# Edits to a nanobody against a Streptomyces DUF2690 protein

The nanobody covers a patch of strands and adjoining loops on a DUF2690 domain-containing protein from an unclassified Streptomyces. This surface mixes arginines with aromatic and acidic side chains, and the binder reaches it mainly through its CDR3 loop. All structures and outcomes here come from computational prediction, and binding has not been measured.

Target sequence: VAVSRWVMVSGRGAQRIASGLRPDTITQRETATGAWVELRHSRICGTTWARMWGGRIGDRIEFVVPGRAGSAHAAEVGNAVEADTYVYTMMAVTAPGTAVRACFLPAGTDTGKRECFDGRVT

Starting nanobody: QVQLVESGGGLVQAGDSLRLSCAASGRTSSLRTMAWFRQAPGKEREFVAAIDTRDGTTYYADSVRGRFTISKDNAKNTVNLRMNSLKSEDTAIYYCAAQHVRILNFELFLYDAHYWGQGTQVTVSS

Co-folded model of the target and the binder:
């Protein structure tokens, strides 16, 4: 008997999800400094978040649902271990059709180096 | 932007050996972990073996330790699974998977990994 489980990608709780219910990538982009940023969605949880890999210590990502007050979440590569793994924002509840945005902010730069991109929950 | 194609499956008898290959194409230089999972009829997909492509560290499920060997051929961008002393319990579809970061947890790998092959059938008859 298969027991369905799911995983919360924030790192604050994890449950195994049955195959076929894994999170989807809405949008994936390589940044100018070589880090990659993704918008990810869990159909089971009804949530969306951003994650990055290939970042340097001090690189940050931000996630927001445009037009929803208080929806912004951020995460930073805080140490060498995190630079070698995925770094995730907290997630937001998002219905299908919701517009979402991720932004990358490279370490040691002002906001003028910010790279943003949009996606839509399916 | 990475495609994975498995090969080498087939029908064998218990005790035989078999070698699976996973060819990676596309932007493979950024891959950090490549792994094999398997799914038997009626069961959940389970971890078999993994290799860290940067430092060569290997990991095995207890059920295959000592019988299976994972290795990487850097010249061909392939990861191989040599399966010795095959048992009927090893019958499954074998899937290659990959991700861009080092492995933290094999259960999280099921959610975090982007790239999966279509699978190759291994059938072990007694």
């Amino acid at each position: 008997v298969a027991v369905s489980r799911w995983v919360m990608v924030s790192g604050r709780g994890a449950q195994r999800i049955a195959s076929g219910l894994r999170p989807d990538t809405i949008t994936q982009r390589e940044t100018a400094t070589g880090a990659w940023v993704e918008l990810r969605h869990s159909r089971i949880c009804g949530t969306t978040w951003a994650r990055m890999w290939g970042g340097r210590i001090g690189d940050r990502i931000e996630f927001v649902v445009p037009g929803r007050a208080g929806s912004a979440h951020a995460a930073e590569v805080g140490n060498a271990v995190e630079a070698d793994t995925y770094v995730y924002t907290m997630m937001a509840v998002t219905a299908p059709g919701t517009a979402v945005r991720a932004c990358f902010l490279p370490a040691g730069t002002d906001t003028g180096k910010r790279e943003c991109f949009d996606g839509r929950v399916t | 932007q990475v495609q994975l194609v498995e090969s080498g499956g087939g029908l064998v008898q218990a005790g035989d050996s078999l070698r699976l290959s996973c060819a990676a194409s596309g932007r493979t230089s950024s891959l950090r972990t490549m792994a094999w999972f398997r799914q038997a009829p009626g069961k959940e997909r389970e971890f078999v073996a993994a290799i860290d492509t940067r430092d060569g560290t290997t990991y095995y499920a207890d059920s295959v330790r000592g019988r299976f060997t994972i290795s990487k051929d850097n010249a061909k961008n392939t990861v191989n699974l040599r399966m010795n002393s095959l048992k009927s319990e090893d019958t499954a579809i074998y899937y290659c998977a990959a991700q861009h970061v080092r492995i933290l947890n094999f259960e999280l790998f099921l959610y975090d990994a982007h790239y999966w092959g279509q699978g190759t059938q291994v059938t072990v008859s007694s």

Numbering is sequential along each chain and follows no antibody scheme. Initially, binder residues 100 to 104 lie against target W53 and D84 to Y86, while binder residues 111 to 114 reach target R40, R51 and Y88. Each variant edits the parent sequence, meaning the highest-ranked nanobody up to that point.

## 1. Positions 112 and 115

With D to L at position 112 and Y to F at position 115, the variant ranks far lower. Binder D112 forms a salt bridge with target R51 and a hydrogen bond with target Y88, neither of which a leucine side chain can make. Binder Y115 has no lasting contact. The lost carboxylate is the likelier cause, although the variant cannot be placed reliably on the target.

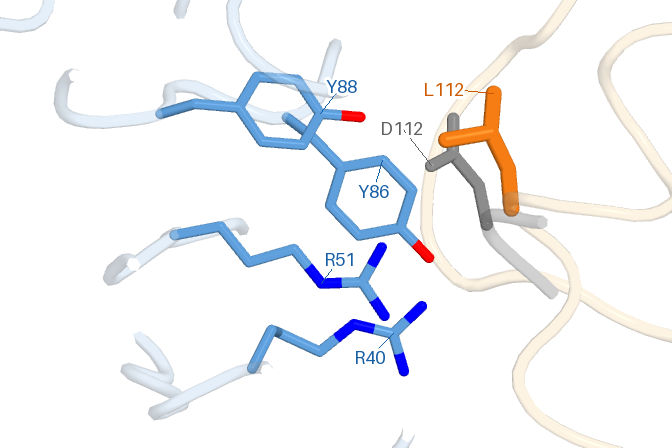
D to L at position 112, overlaid on the parent pose near target R40, R51, Y86 and Y88, with the old side chain gray, the new one orange and target residues blue. Dashes in these pictures mark polar contacts in a single prediction; the text counts only contacts that most of the models share.

## 2. Position 108

L to G at position 108 leaves the ranking essentially unchanged, and the parent sequence is kept. The CDR3 leucine only grazes target V7, and glycine makes no persistent contact, suggesting that this side chain contributes little.

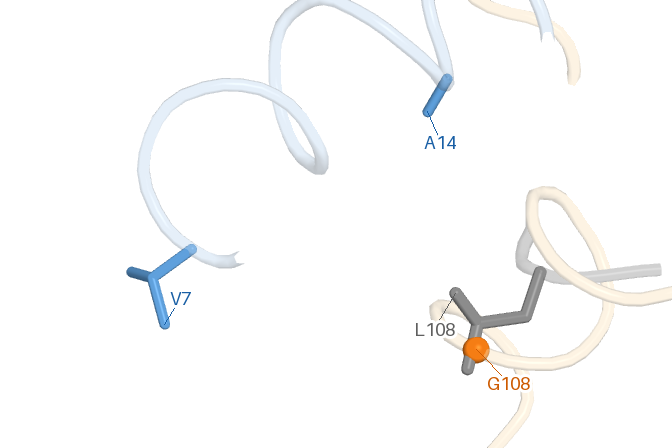
L to G at position 108, with target V7 and A14.

## 3. Position 112

D to N at position 112 is predicted to destabilize the complex severely. Asparagine is about the size of aspartate and can still form hydrogen bonds, but it lacks the charge that pairs with target R51. No dependable binding geometry emerges. Since the edit stands alone, it points to negative charge as an important property here.

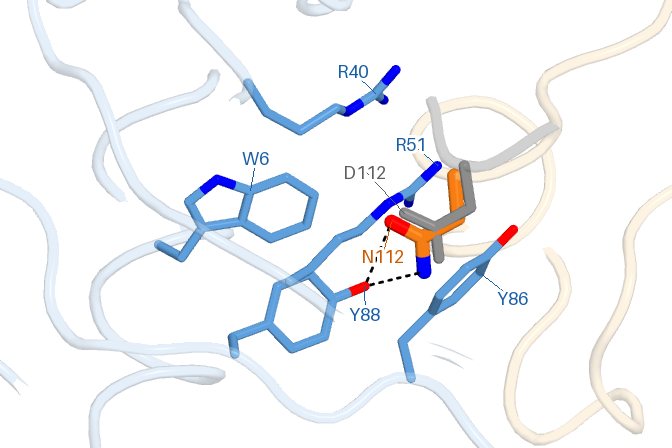
D to N at position 112, with target R40, R51, Y86 and Y88.

## 4. Position 32

The variant with R to Q at position 32 comes out behind in the prediction. Binder R32, in CDR1, forms a salt bridge with target D84, whereas neutral glutamine finds no steady partner. Losing that charge pair probably explains the decline.

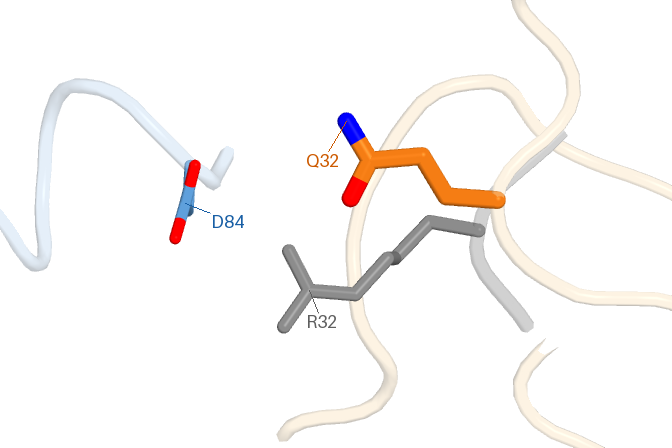
R to Q at position 32, with target D84.

## 5. Positions 104 and 112

Combining L to F at position 104 with D to K at position 112 is expected to give a much weaker binder. In the parent sequence, L104 rests on target T85 and D112 pairs with target R51. The variant's placement is uncertain. Lysine would plausibly be repelled by that arginine, though the larger ring at position 104 may also contribute.

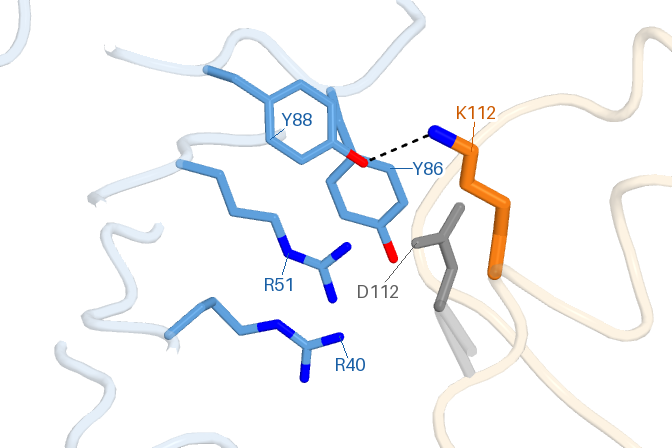
D to K at position 112, with target R40, R51, Y86 and Y88.

## 6. Position 111

After Y to F at position 111, the modelled interface improves. The tyrosine hydrogen-bonds to the backbone of target Q15 and lies against target R16, I17, R22 and P23. Phenylalanine keeps the P23 contact and the backbone hydrogen bond to target R40, but now meets target R5, V9, W49 and M91. Removing the hydroxyl appears to let the ring settle in more hydrophobic surroundings. Although binder R27 loses its salt bridge with target E30, this variant becomes the parent sequence.

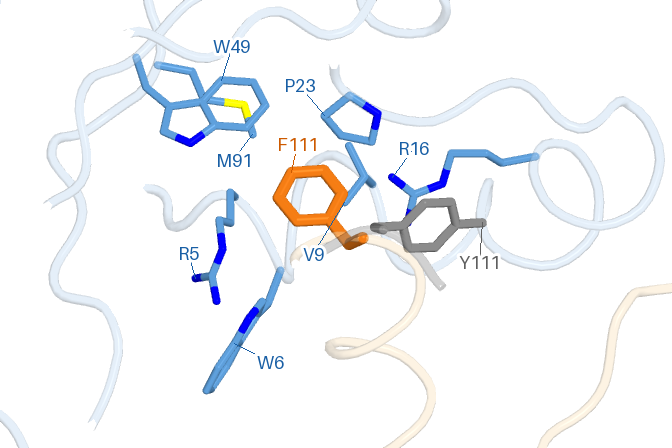
Y to F at position 111, with target R5, V9, R16, P23, W49 and M91.

## 7. Positions 110 and 112

L to Q at position 110 and D to W at position 112 put the variant far behind in the prediction. Binder L110 only brushes the target, while D112 now forms salt bridges with target R5 and R51. A bulky, neutral tryptophan cannot replace these, which may be why no reliable pose is found.

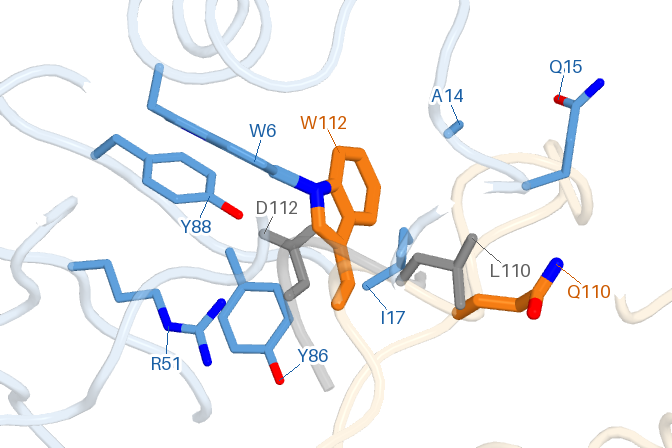
D to W at position 112 and L to Q at position 110, with target I17, R51, Y86 and Y88.

## 8. Positions 107, 108 and 114

With E to V at position 107, L to I at position 108 and H to T at position 114, the modelled interface deteriorates sharply. Beforehand, binder E107 skims target R16, L108 leans on target W6, and H114 hydrogen-bonds to target T25. The new residues are all beta-branched and could alter the shape of CDR3, but the pose is too uncertain to identify a cause.

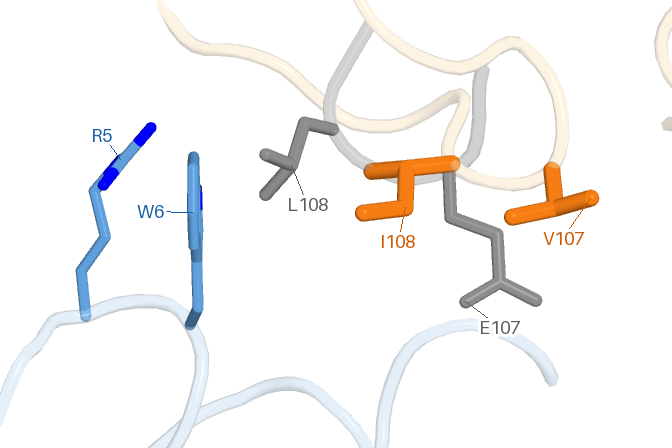
L to I at position 108 and E to V at position 107, overlaid on the parent pose near target R5 and W6.

## 9. Positions 102 and 112

The variant carrying R to P at position 102 and D to E at position 112 ranks lower. Proline still touches target D84 but gives up the salt bridge and, having no amide hydrogen, cannot donate a backbone hydrogen bond. Glutamate keeps the salt bridge with target R5 and loses the one with target R51. Either loss could matter, and new contacts from binder R27 and E44 evidently do not compensate.

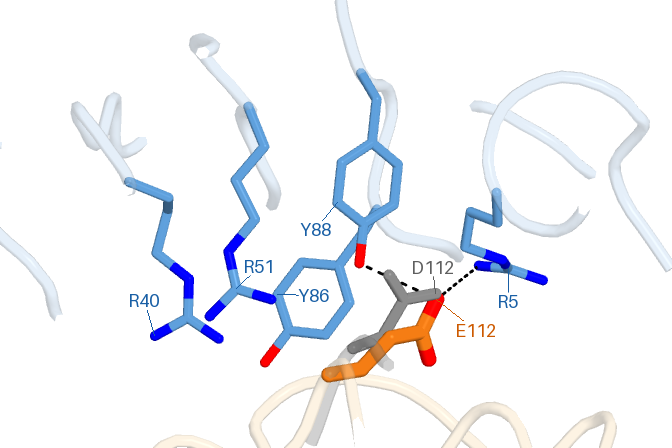
D to E at position 112, with target R5, R40, R51, Y86 and Y88.

## 10. Positions 110, 112 and 114

The variant carrying L to D at position 110, D to E at position 112 and H to T at position 114 ranks higher. The binder shifts, and T114 hydrogen-bonds to target R51 and Y86, where histidine reached target T25. Binder E112 has no salt bridge but retains hydrogen bonds to target R51 and Y88, while D110 merely grazes target P23. Binder Q99 and H100 also gain contacts with target Y86. Closer engagement of that tyrosine may explain the gain, though no edit is isolated. All three are carried forward.

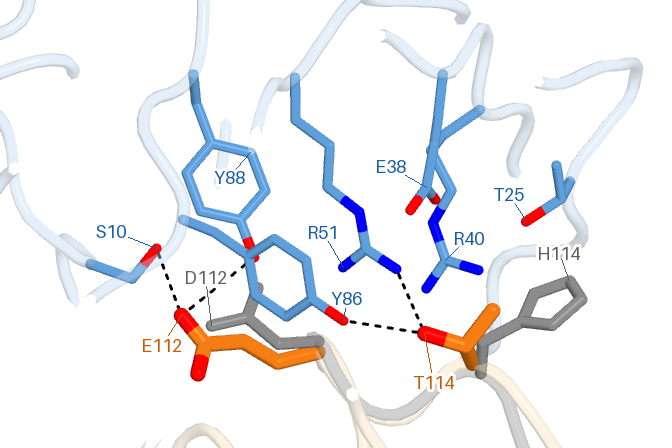
D to E at position 112 and H to T at position 114, with target T25, R51, Y86 and Y88.

## 11. Positions 99 and 113

Q to M at position 99 together with A to F at position 113 is predicted to stabilize the complex. Methionine lies against target Y86 as glutamine did, and binder residue 113 keeps its backbone hydrogen bond to target R40. A less polar side chain may suit the tyrosine ring, but the binder also moves, and these unchanged contacts do not settle the cause. Both edits enter the parent sequence.

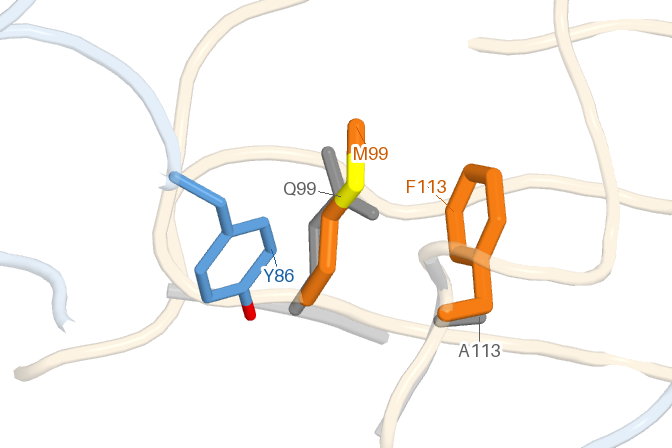
Q to M at position 99 and A to F at position 113, with target Y86.

## 12. Positions 27, 101 and 111

R to H at position 27, V to N at position 101 and F to K at position 111 yield a variant that ranks far lower. In the parent sequence, R27 touches target W36, V101 covers target T85 and Y86, and F111 sits among target L21, P23, W49 and Y88. The variant has no trustworthy pose, perhaps because polar side chains replace hydrophobic packing at positions 101 and 111.

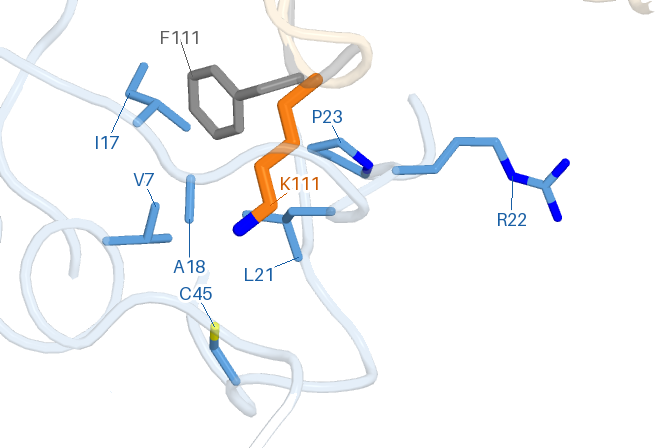
F to K at position 111, overlaid on the parent pose near target I17, L21, R22 and P23.

## 13. Positions 102 and 103

With R to P at position 102 and I to V at position 103, the variant is expected to be a stronger binder. Proline stays against target D84 without arginine's salt bridge, and neither residue at position 103 holds a contact. Unlike in variant 9, binder R102 has no backbone hydrogen bond left to lose, so proline might now stiffen the loop at little cost. The contacts alone do not explain the gain. Both edits are retained.

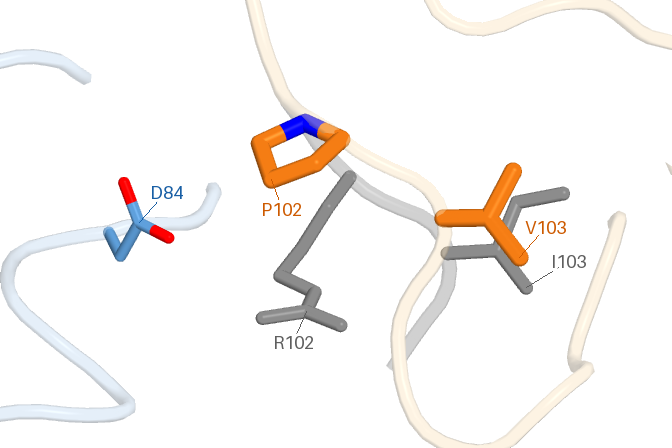
R to P at position 102 and I to V at position 103, with target D84.

## 14. Positions 110, 111 and 114

D to W at position 110, F to Y at position 111 and T to F at position 114 are together predicted to destabilize the complex greatly. Binder D110 has no stable contact, but phenylalanine cannot reproduce the hydrogen bonds from T114 to target R51 and Y86. Position 111, beside target P23, also regains the hydroxyl removed in variant 6. Either change could contribute, and the binder's placement is unresolved.

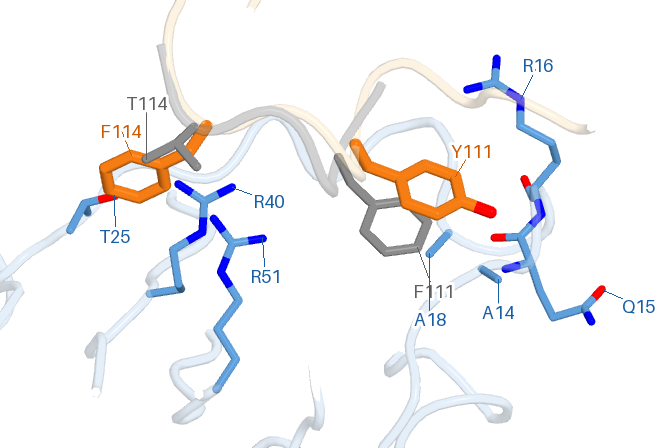
F to Y at position 111 and T to F at position 114, overlaid on the parent pose near target Q15, T25, R40 and R51.

## 15. Positions 110 and 111

After D to S at position 110 and F to Q at position 111, the variant comes out far behind in the prediction. Serine brushes target S19 to L21, where aspartate had no lasting contact. Glutamine keeps phenylalanine's contacts with target P23 and R40. However, the pose moves, binder Q39 loses its hydrogen bond to target R22, and E112 no longer lies against target Y88. The aromatic ring may help hold this segment in place.

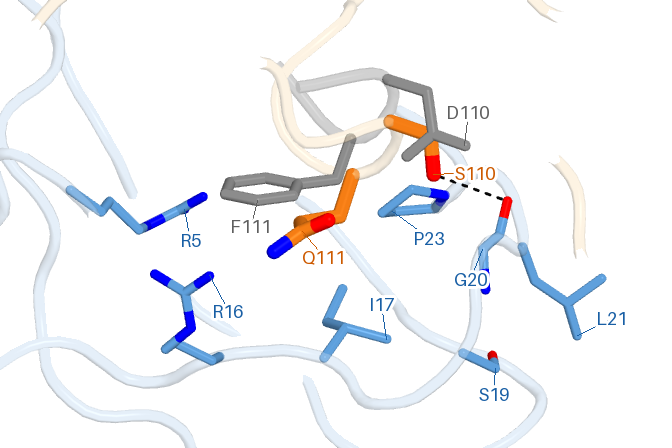
F to Q at position 111 and D to S at position 110, with target S19, G20, L21 and P23.

## 16. Positions 107 and 111

With E to N at position 107 and F to S at position 111, the modelled interface deteriorates. Position 107 has no steady partner before or after. Serine still reaches target P23 and R40, but neighbouring binder E112 loses both its hydrogen bond and its packing with target Y88. This again suggests that F111 supports its neighbour, although the edit is not tested alone.

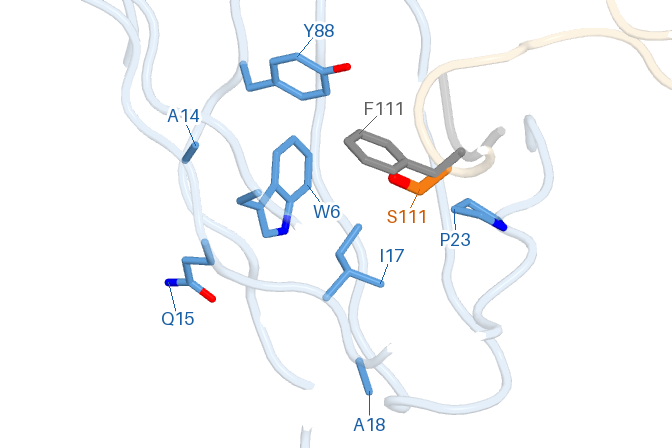
F to S at position 111, with target I17, P23 and Y88.

## 17. Positions 111 and 114

Pairing F to W at position 111 with T to K at position 114 is expected to produce a far weaker binder. Tryptophan may be too large for phenylalanine's place beside target P23, and lysine brings positive charge where threonine hydrogen-bonds to target R51 and Y86. Without a well-defined pose, both explanations remain tentative.

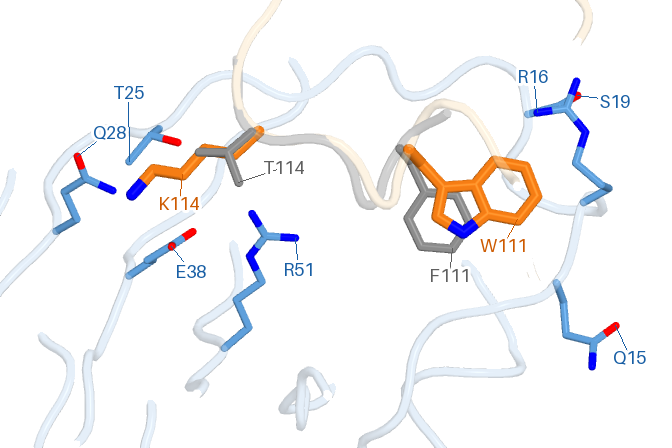
F to W at position 111 and T to K at position 114, overlaid on the parent pose near target R16, T25, E38 and R51.

## 18. Positions 99 and 112

The variant with M to I at position 99 and E to N at position 112 ranks far lower. Isoleucine still meets target Y86, and asparagine preserves the hydrogen bonds to target R51 and Y88 but loses the packing against Y88. The binder shifts, and its Q39 no longer bonds to target R22. As in variant 3, lost negative charge is a plausible cause, though isoleucine may share responsibility.

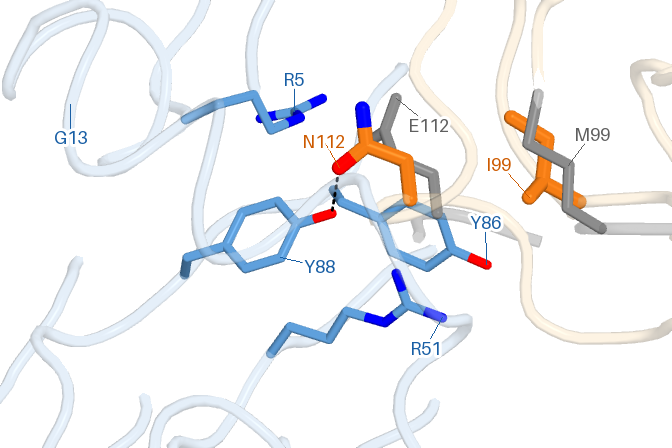
E to N at position 112 and M to I at position 99, with target R5, R51, Y86 and Y88.

## The resulting design and the target's preferences

Variant 13 is the best design overall and ranks far above the starting nanobody. It carries M99, P102, V103, D110, F111, E112, F113 and T114, and its interface is predicted with confidence.

Final sequence: QVQLVESGGGLVQAGDSLRLSCAASGRTSSLRTMAWFRQAPGKEREFVAAIDTRDGTTYYADSVRGRFTISKDNAKNTVNLRMNSLKSEDTAIYYCAAMHVPVLNFELFDFEFTYWGQGTQVTVSS

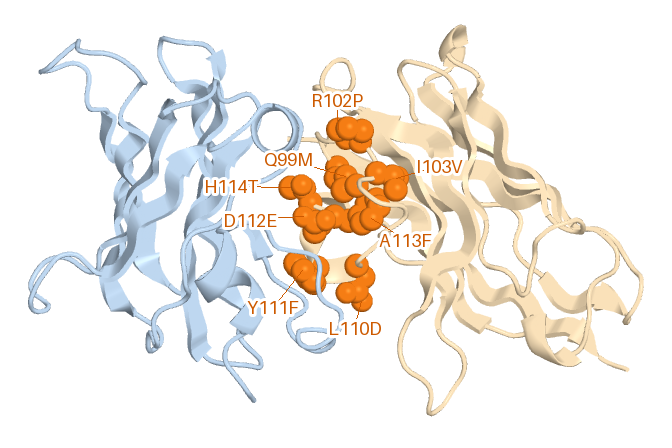
The whole final complex, with the target pale blue, the binder pale orange and side chains that differ from the start as orange spheres.

The predictions favor an interface carried by two stretches of CDR3. In the first, binder M99, H100 and V101 gather around target Y86, with H100 also against target W53 and P102 against target D84. Mostly nonpolar side chains suit this stretch. In the second, the backbone of binder residues 111 to 113 hydrogen-bonds to target R40 and R51. The favored side chains are phenylalanine at position 111 against target P23, an acid at position 112 beside target Y88, and a small hydroxyl-bearing residue at position 114 for target R51 and Y86. Binder framework residues Q39 and E44 add hydrogen bonds to target R22 and S19, respectively.

The predictions disfavor neutral or positive residues at position 112, even though the final glutamate forms no salt bridge. They also argue against polar or larger replacements for F111 and bulky or positive replacements for T114, though that evidence comes mostly from combined edits.